# Tuning a nanobody against an acylphosphatase

The starting design is a 122-residue nanobody that sits across a helix and the neighbouring strands of an acylphosphatase from Candidatus Beckwithbacteria. All structures and binding outcomes here are computed, and none is measured.

Target sequence: MKIIVSGRIQGVGFRYWLKGKFMELGIDGKVWNNDDGTVGVEFSAGSDPSKKLLGMLKQGPPLARVDKVTILKE

Starting nanobody: QVQLQESGGGLVQAGGSLRLSCAVSGSISRFEFMDWYRQAPGKQRELVASLNNGGGTLYADSVKGRFTITRDNAKNTVYLQMNSLKPEDTAVYYCHAEDSRKRPGSRPDEYWGQGTQVTVSS

Predicted starting complex, target first:
């Protein structure tokens, strides 16, 4: 599953926060900054932990403002 | 090409300590994350500890309070201090690095070491 996150999400500890969620949920995932100010997210789809992670992405860490979560591949 | 080399593994009795080292053939400051993973026989590889470029640390619940990840930028080396070792900590431990973003739209490159065996006897 590949996801693009938009909003005020770079420079607010988003990647560090999400890496922690990957660890907590046992998800093999990656997170990176894009030059357009979005954050890329990729992980294995189709498990109960992945549904929980999608909900967490919509919320983000305390300093982030998540405006949009776009799923590119299911 | 970046190379990662683990050392410091071995046999230790329960309650003992080991320090793992991961020597990097380049500057470790280029990496967003430096990580330790482990894989026990018949189990999936799991993230044990992570250190980001800003000094933030993450630990799996199973090792919190017992393991500490650190770095020495001058030596380009990452360490995993493992205290109060338990038989369930027995695994091959892998050093892992995720590159900083190098150019627009690129996913980070990742690098793995060969692994070092840690065996904790009861």
């Amino acid at each position: 599953m590949k996801i693009i996150v938009s909003g005020r999400i770079q420079g607010v500890g988003f990647r560090y926060w999400l890496k922690g969620k990957f660890m907590e949920l046992g998800i093999d995932g990656k997170v990176w900054n894009n030059d357009d100010g979005t954050v890329g997210v990729e992980f294995s789809a189709g498990s109960d932990p992945s549904k929980k992670l999608l909900g967490m992405l919509k919320q983000g860490p305390p300093l982030a403002r998540v405006d949009k979560v776009t799923i590119l591949k299911e | 090409q970046v190379q990662l080399q683990e050392s410091g593994g071995g046999l230790v009795q329960a309650g003992g300590s080991l320090r793992l080292s991961c020597a990097v053939s380049g500057s470790i400051s280029r990496f967003e994350f430096m990580d330790w993973y482990r894989q026990a026989p018949g189990k999936q590889r799991e993230l044990v500890a992570s250190l980001n470029n800003g000094g933030g640390t993450l630990y799996a619940d199973s090792v919190k309070g017992r393991f500490t990840i650190t770095r020495d930028n001058a030596k380009n080396t990452v360490y995993l201090q493992m205290n109060s070792l338990k038989p369930e900590d027995t695994a091959v431990y892998y050093c892992h690095a995720e590159d900083s973003r190098k150019r627009p739209g690129s996913r980070p490159d990742e690098y793995w070491g060969q692994g070092t065996q840690v065996t904790v006897s009861s």

Residues are numbered sequentially along each chain, not by an antibody scheme. On the target helix, Leu58 of the binder's CDR2 rests against Tyr16, Lys19, Gly20 and Met23. In CDR1, Phe33 lies against target Arg15 and Lys19, and Glu32 forms a salt bridge with Arg15. Binder Asp35 and Glu98 pair with Lys19, while CDR3 reaches target Lys30, Trp32, Asp35 and Glu42.

Each design mutates the template, meaning the best design so far.

## Design 1: L58W and S106W

The L58W, S106W variant is predicted to associate far less readily than the template. Leu58 nestles against the target helix, whereas Ser106 in CDR3 only grazes target Trp32. The variant cannot be placed reliably, so its contacts are unknown. Tryptophan may be too bulky at position 58, but the two mutations are not separated.

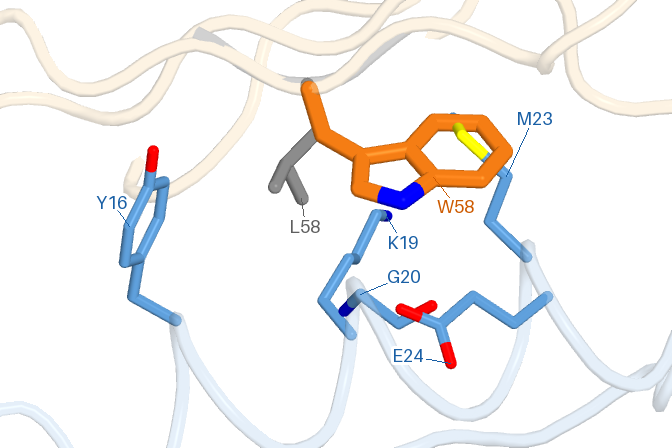
L58W laid onto the template's pose beside target Tyr16, Lys19, Gly20, Met23 and Glu24, with the old side chain gray, the new one orange and target residues blue. These views use one predicted model apiece and draw its polar contacts as dashes; the text goes by what most predictions agree on, which may be fewer bonds.

## Design 2: N52P and S106E

For this binder, N52P with S106E is predicted to hinder binding. Asn52 and Ser106 lightly touch target Tyr16 and Trp32, respectively, and no dependable pose emerges once they change. Proline could distort CDR2, although the added charge in CDR3 may also matter.

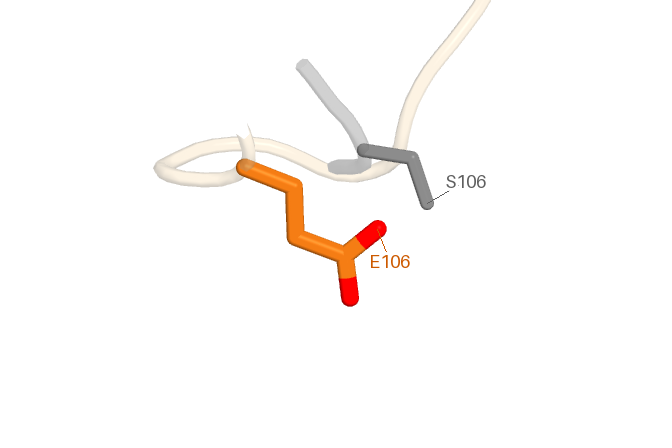
S106E laid onto the template's pose, with no target residue close enough to draw.

## Design 3: L58K

With L58K in place, the nanobody is expected to bind far worse. Leucine's snug contact with the helix gives way to an uncertain pose. Lysine probably suits the site poorly because it brings a positive charge onto a largely nonpolar patch beside target Lys19.

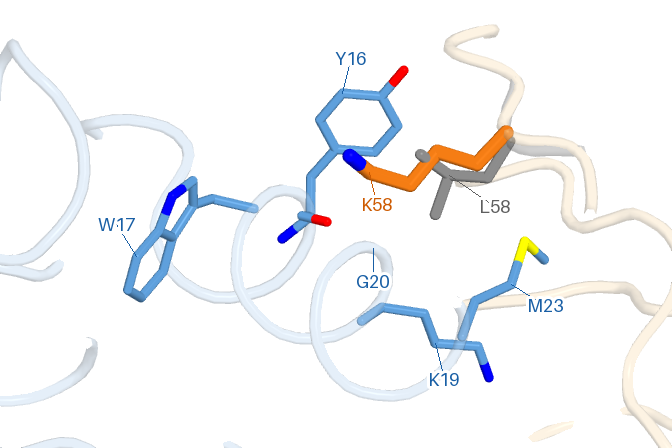
L58K laid onto the template's pose near target Tyr16, Trp17, Lys19, Gly20 and Met23.

## Design 4: L58Y

The L58Y variant is predicted to associate far less readily than the template, and it finds no settled pose. Target Gly20 has no side chain, which likely leaves a shallow hollow between Tyr16 and Met23. Leucine could fill such a space where a long, rigid ring cannot.

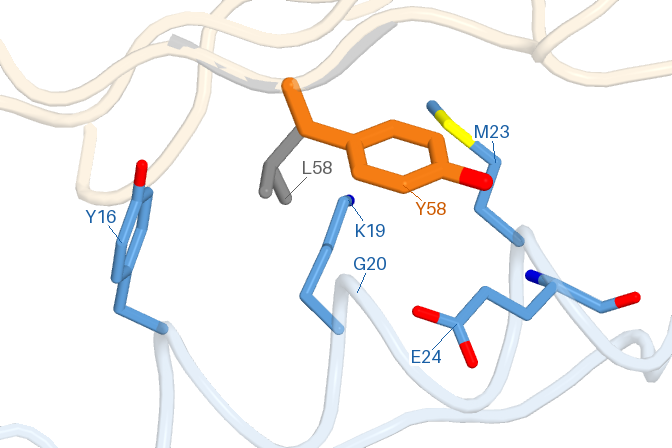
L58Y laid onto the template's pose near target Tyr16, Gly20 and Met23.

## Design 5: S50D and P104K

Together, S50D and P104K hinder predicted binding. Ser50 in CDR2 brushes target Lys19, and Pro104 in CDR3 has no lasting contact. Aspartate might seem a natural partner for Lys19, but two binder carboxylates already serve it, and a third may repel them. Without a reliable pose or separate variants, the cause stays open.

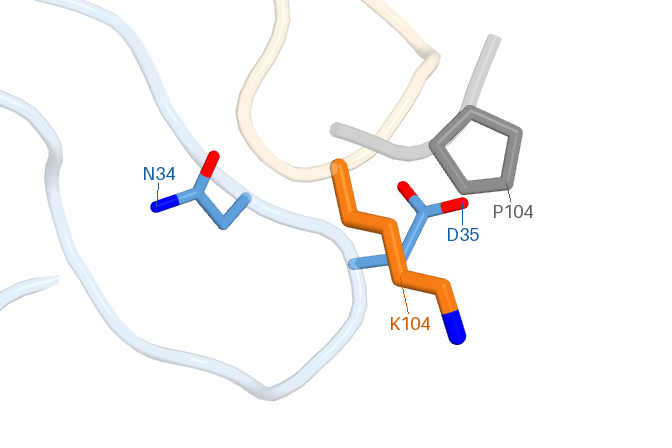
P104K laid onto the template's pose near target Asn34 and Asp35.

## Design 6: F33E

With F33E in place, the binder is expected to bind worse. Phe33 lies against target Arg15 and Lys19, while the variant has no trustworthy placement. Arginine and lysine have long hydrocarbon stems, and covering these seems more useful here than offering an opposite charge.

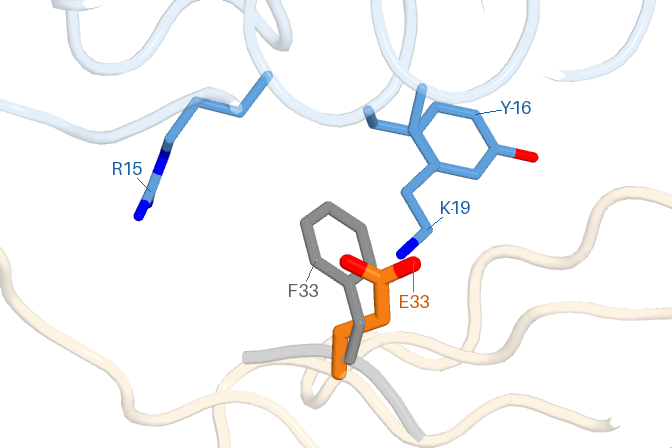
F33E laid onto the template's pose beside target Arg15, Tyr16 and Lys19.

## Design 7: L58M and E110P

The L58M, E110P variant is computed to associate less readily than the template, and its pose is uncertain. Methionine keeps position 58 nonpolar but is more flexible, and proline cannot keep the salt bridge from Glu110 in CDR3 to target Lys30. Either change could be responsible.

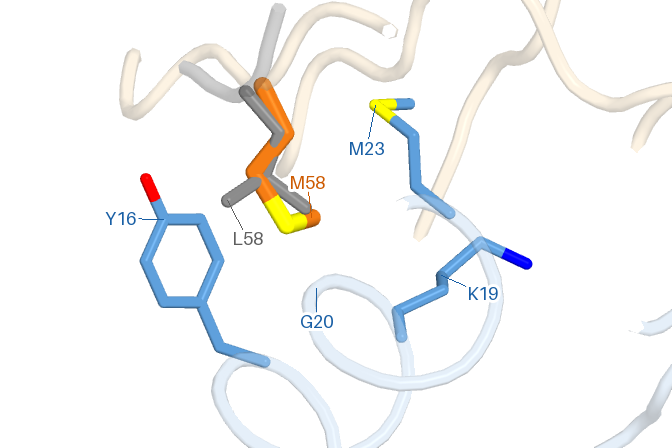
L58M beside target Tyr16, Lys19, Gly20 and Met23.

## Design 8: F33W and E110K

For this binder, F33W with E110K is predicted to hinder binding. The ring beside target Arg15 and Lys19 grows, and the acidic partner of target Lys30 becomes basic. Crowding and repulsion are both plausible, but no firm pose distinguishes them.

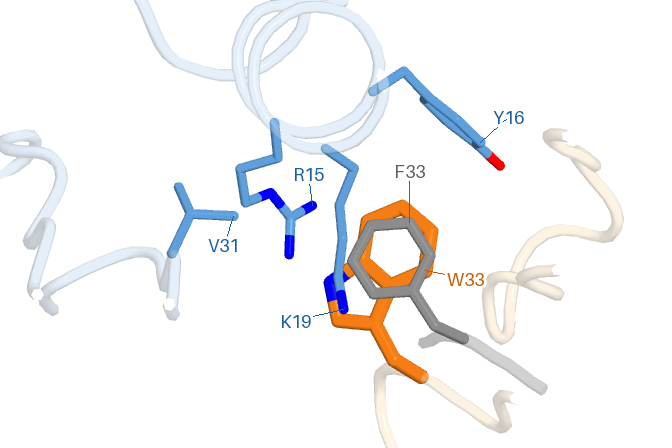
F33W beside target Arg15, Tyr16, Lys19 and Val31.

## Design 9: L58I

With L58I in place, the nanobody is expected to bind worse, and it cannot be positioned with confidence. Isoleucine matches leucine in size but branches nearer the backbone. The hollow around target Gly20 therefore seems to select for shape as well as hydrophobicity.

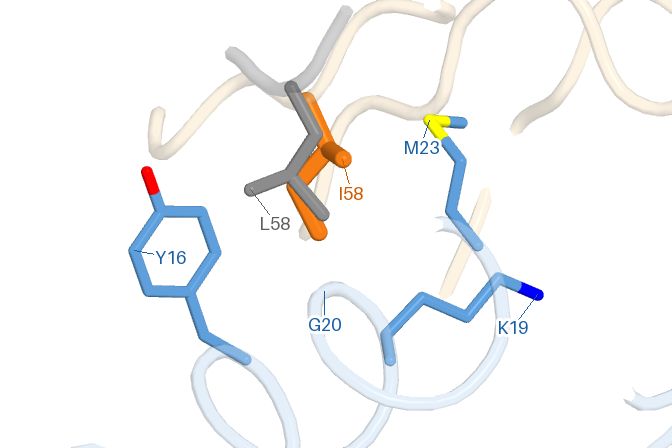
L58I beside target Tyr16, Lys19, Gly20 and Met23.

## Design 10: E32G

The E32G variant is predicted to associate far less readily than the template. Glu32 both leans on target Arg15 and pairs with its charge, whereas the variant has no reliable pose. Glycine leaves no side chain to reach the arginine and may also loosen CDR1.

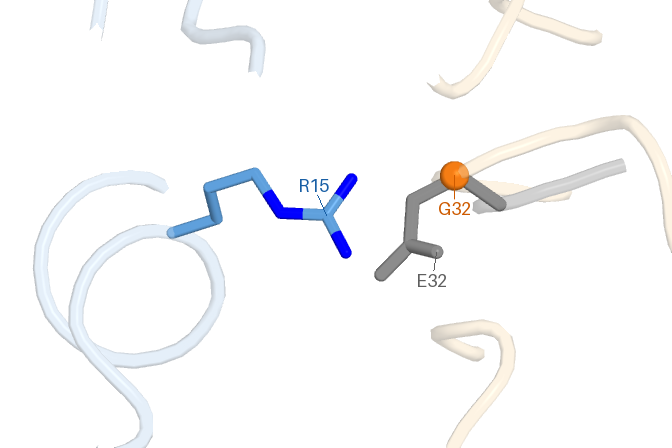
E32G beside target Arg15.

## Design 11: Y59L and R101L

The pair Y59L and R101L is computed to be roughly binding-neutral. Position 59 skims target Met23 before and after. Arg101's packing and salt bridge with target Asp35 are lost, but Leu101 settles against target Asn33. Binder Lys102 also gains a backbone-to-backbone hydrogen bond with target Asp35, and Pro104 meets target Asp36. These gains may offset the loss, and neither mutation is kept.

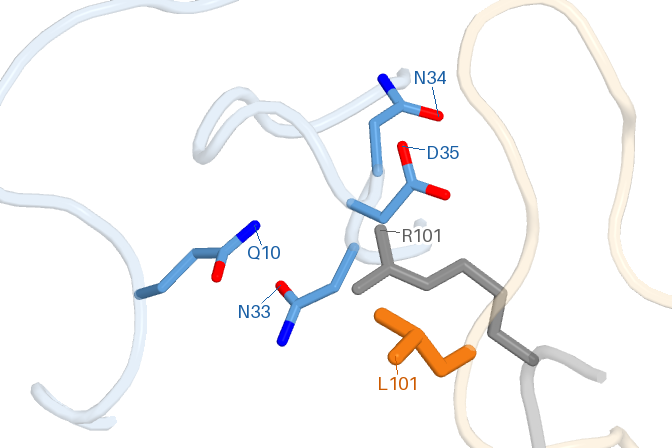
R101L among target Gln10, Asn33, Asn34 and Asp35.

## Design 12: N52F and L58V

With N52F and L58V in place, the binder is expected to bind far worse. Both original residues meet target Tyr16, Asn52 only faintly, and the new contacts cannot be determined. Valine branches like isoleucine and is shorter, so design 9 makes L58V the likelier cause, though N52F is not tested alone.

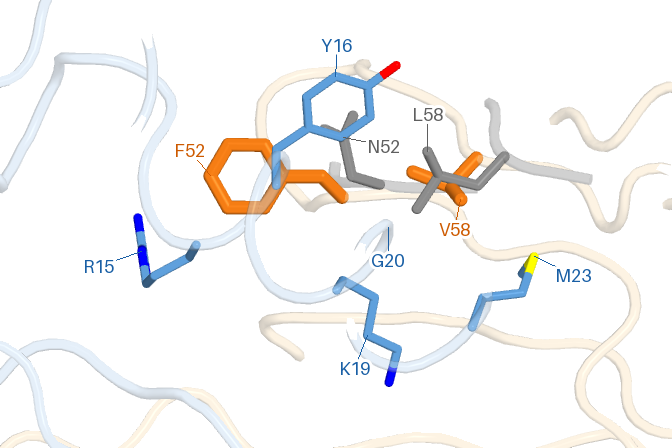
L58V and N52F beside target Arg15, Tyr16, Lys19, Gly20 and Met23.

## Design 13: G56L and L58D

The G56L, L58D variant is predicted to associate far less readily than the template, with no convincing pose. Gly56 in CDR2 just reaches target Tyr16, and a side chain there might strain the loop. Aspartate at 58 would replace nonpolar contact with a charge that is costly to bury.

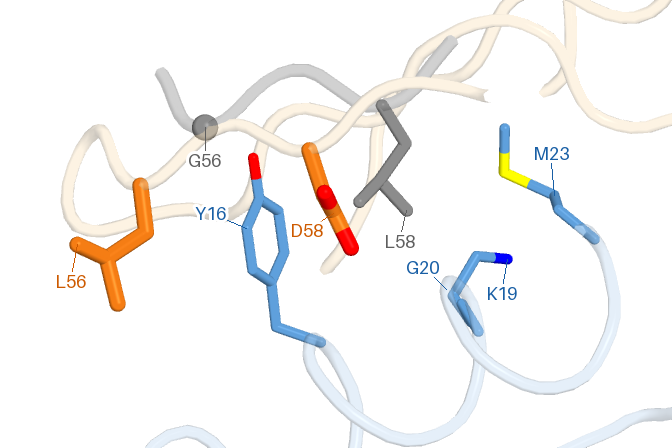
L58D and G56L beside target Tyr16, Lys19, Gly20 and Met23.

## Design 14: G56W and L58Y

For this binder, G56W with L58Y greatly hinders predicted binding. Two large rings replace residues next to target Tyr16, and the pose becomes uncertain. L58Y alone already causes a large predicted loss, and tryptophan at 56 does not rescue it.

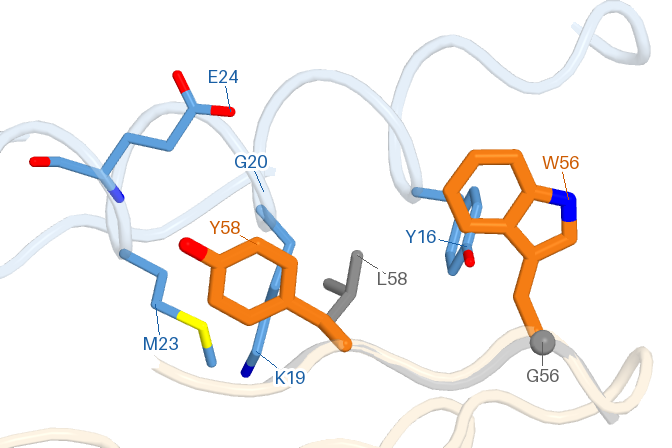
L58Y and G56W laid onto the template's pose near target Tyr16, Gly20 and Met23.

## Design 15: P104S

With P104S in place, the nanobody is expected to bind better. Proline has no steady partner, and serine only grazes target Asp35, so contacts hardly explain the gain. Serine may let CDR3 settle more comfortably. This design replaces the starting sequence as the template.

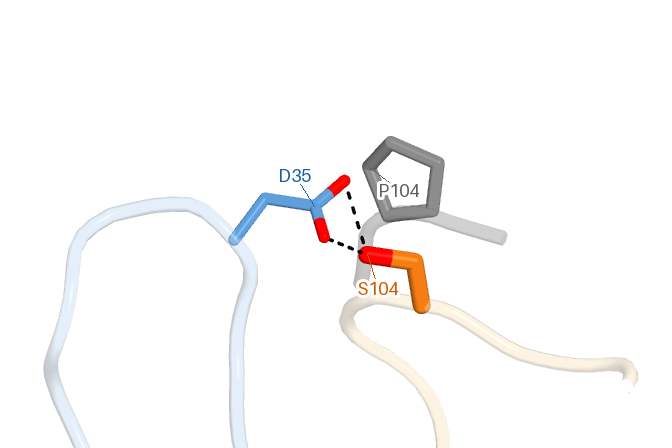
P104S near target Asp35.

## Design 16: H96E

The H96E variant is predicted to associate about as readily as the new template. His96 in CDR3 scarcely meets target Lys30, whereas Glu96 forms a salt bridge with it, and binder Glu110 now packs against it too. Because Lys30 already has an acidic partner, another may only repay the cost of shedding water. H96E is not carried forward.

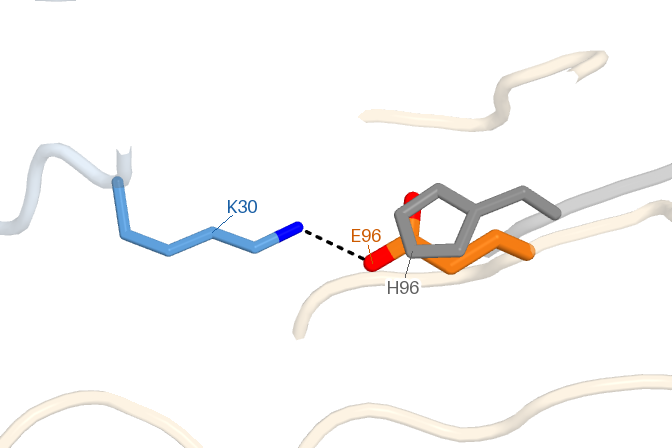
H96E beside target Lys30.

## Design 17: E32Q and N52F

For this binder, E32Q with N52F is predicted to help binding greatly. Gln32 trades the salt bridge with target Arg15 for a hydrogen bond and adds another to the backbone of target Val31. Unlike a carboxylate, its amide can donate hydrogen bonds as well as accept them.

Where Asn52 only brushed target Tyr16, Phe52 lies against both Arg15 and Tyr16, plausibly extending the nonpolar interface. This also supports L58V as the liability in design 12. Neither mutation is isolated, so the gain belongs to the pair, and both are kept.

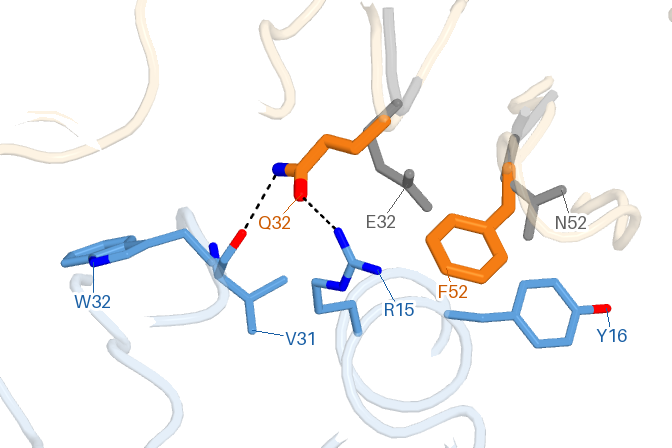
E32Q and N52F beside target Arg15, Tyr16, Val31 and Trp32.

## The resulting nanobody

Design 17 is the best overall. It carries E32Q, N52F and P104S, has a confidently modelled interface, and is predicted to bind far better than the starting design.

Final sequence: QVQLQESGGGLVQAGGSLRLSCAVSGSISRFQFMDWYRQAPGKQRELVASLFNGGGTLYADSVKGRFTITRDNAKNTVYLQMNSLKPEDTAVYYCHAEDSRKRSGSRPDEYWGQGTQVTVSS

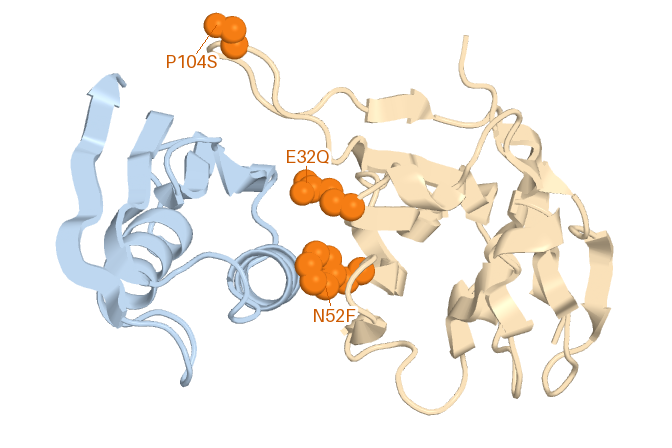
The whole final complex, with the target pale blue, the binder pale orange and the side chains of Gln32, Phe52 and Ser104 as orange spheres.

## What this target wants

The predictions favor close nonpolar contact with the target helix. Binder position 58 prefers leucine over every replacement tried, and Phe33 and Phe52 cover target Arg15 and Tyr16. Position 32 suits a polar side chain that reaches Arg15, with glutamine favored in combination with Phe52. Leu47 against target Met23 and the Thr57 backbone hydrogen bond to Tyr16 persist, though neither position is varied.

Around this core, binder Asp35, Glu98 and Glu110 supply acidic partners for target Lys19 and Lys30. Binder Arg107 pairs with target Glu42 and, with Pro108, covers Trp32. Serine is favored over proline at binder position 104.

The predictions argue against charged, aromatic or beta-branched residues at 58, glycine at 32 and glutamate at 33. They show no clear reward for another salt bridge to a lysine that is already paired.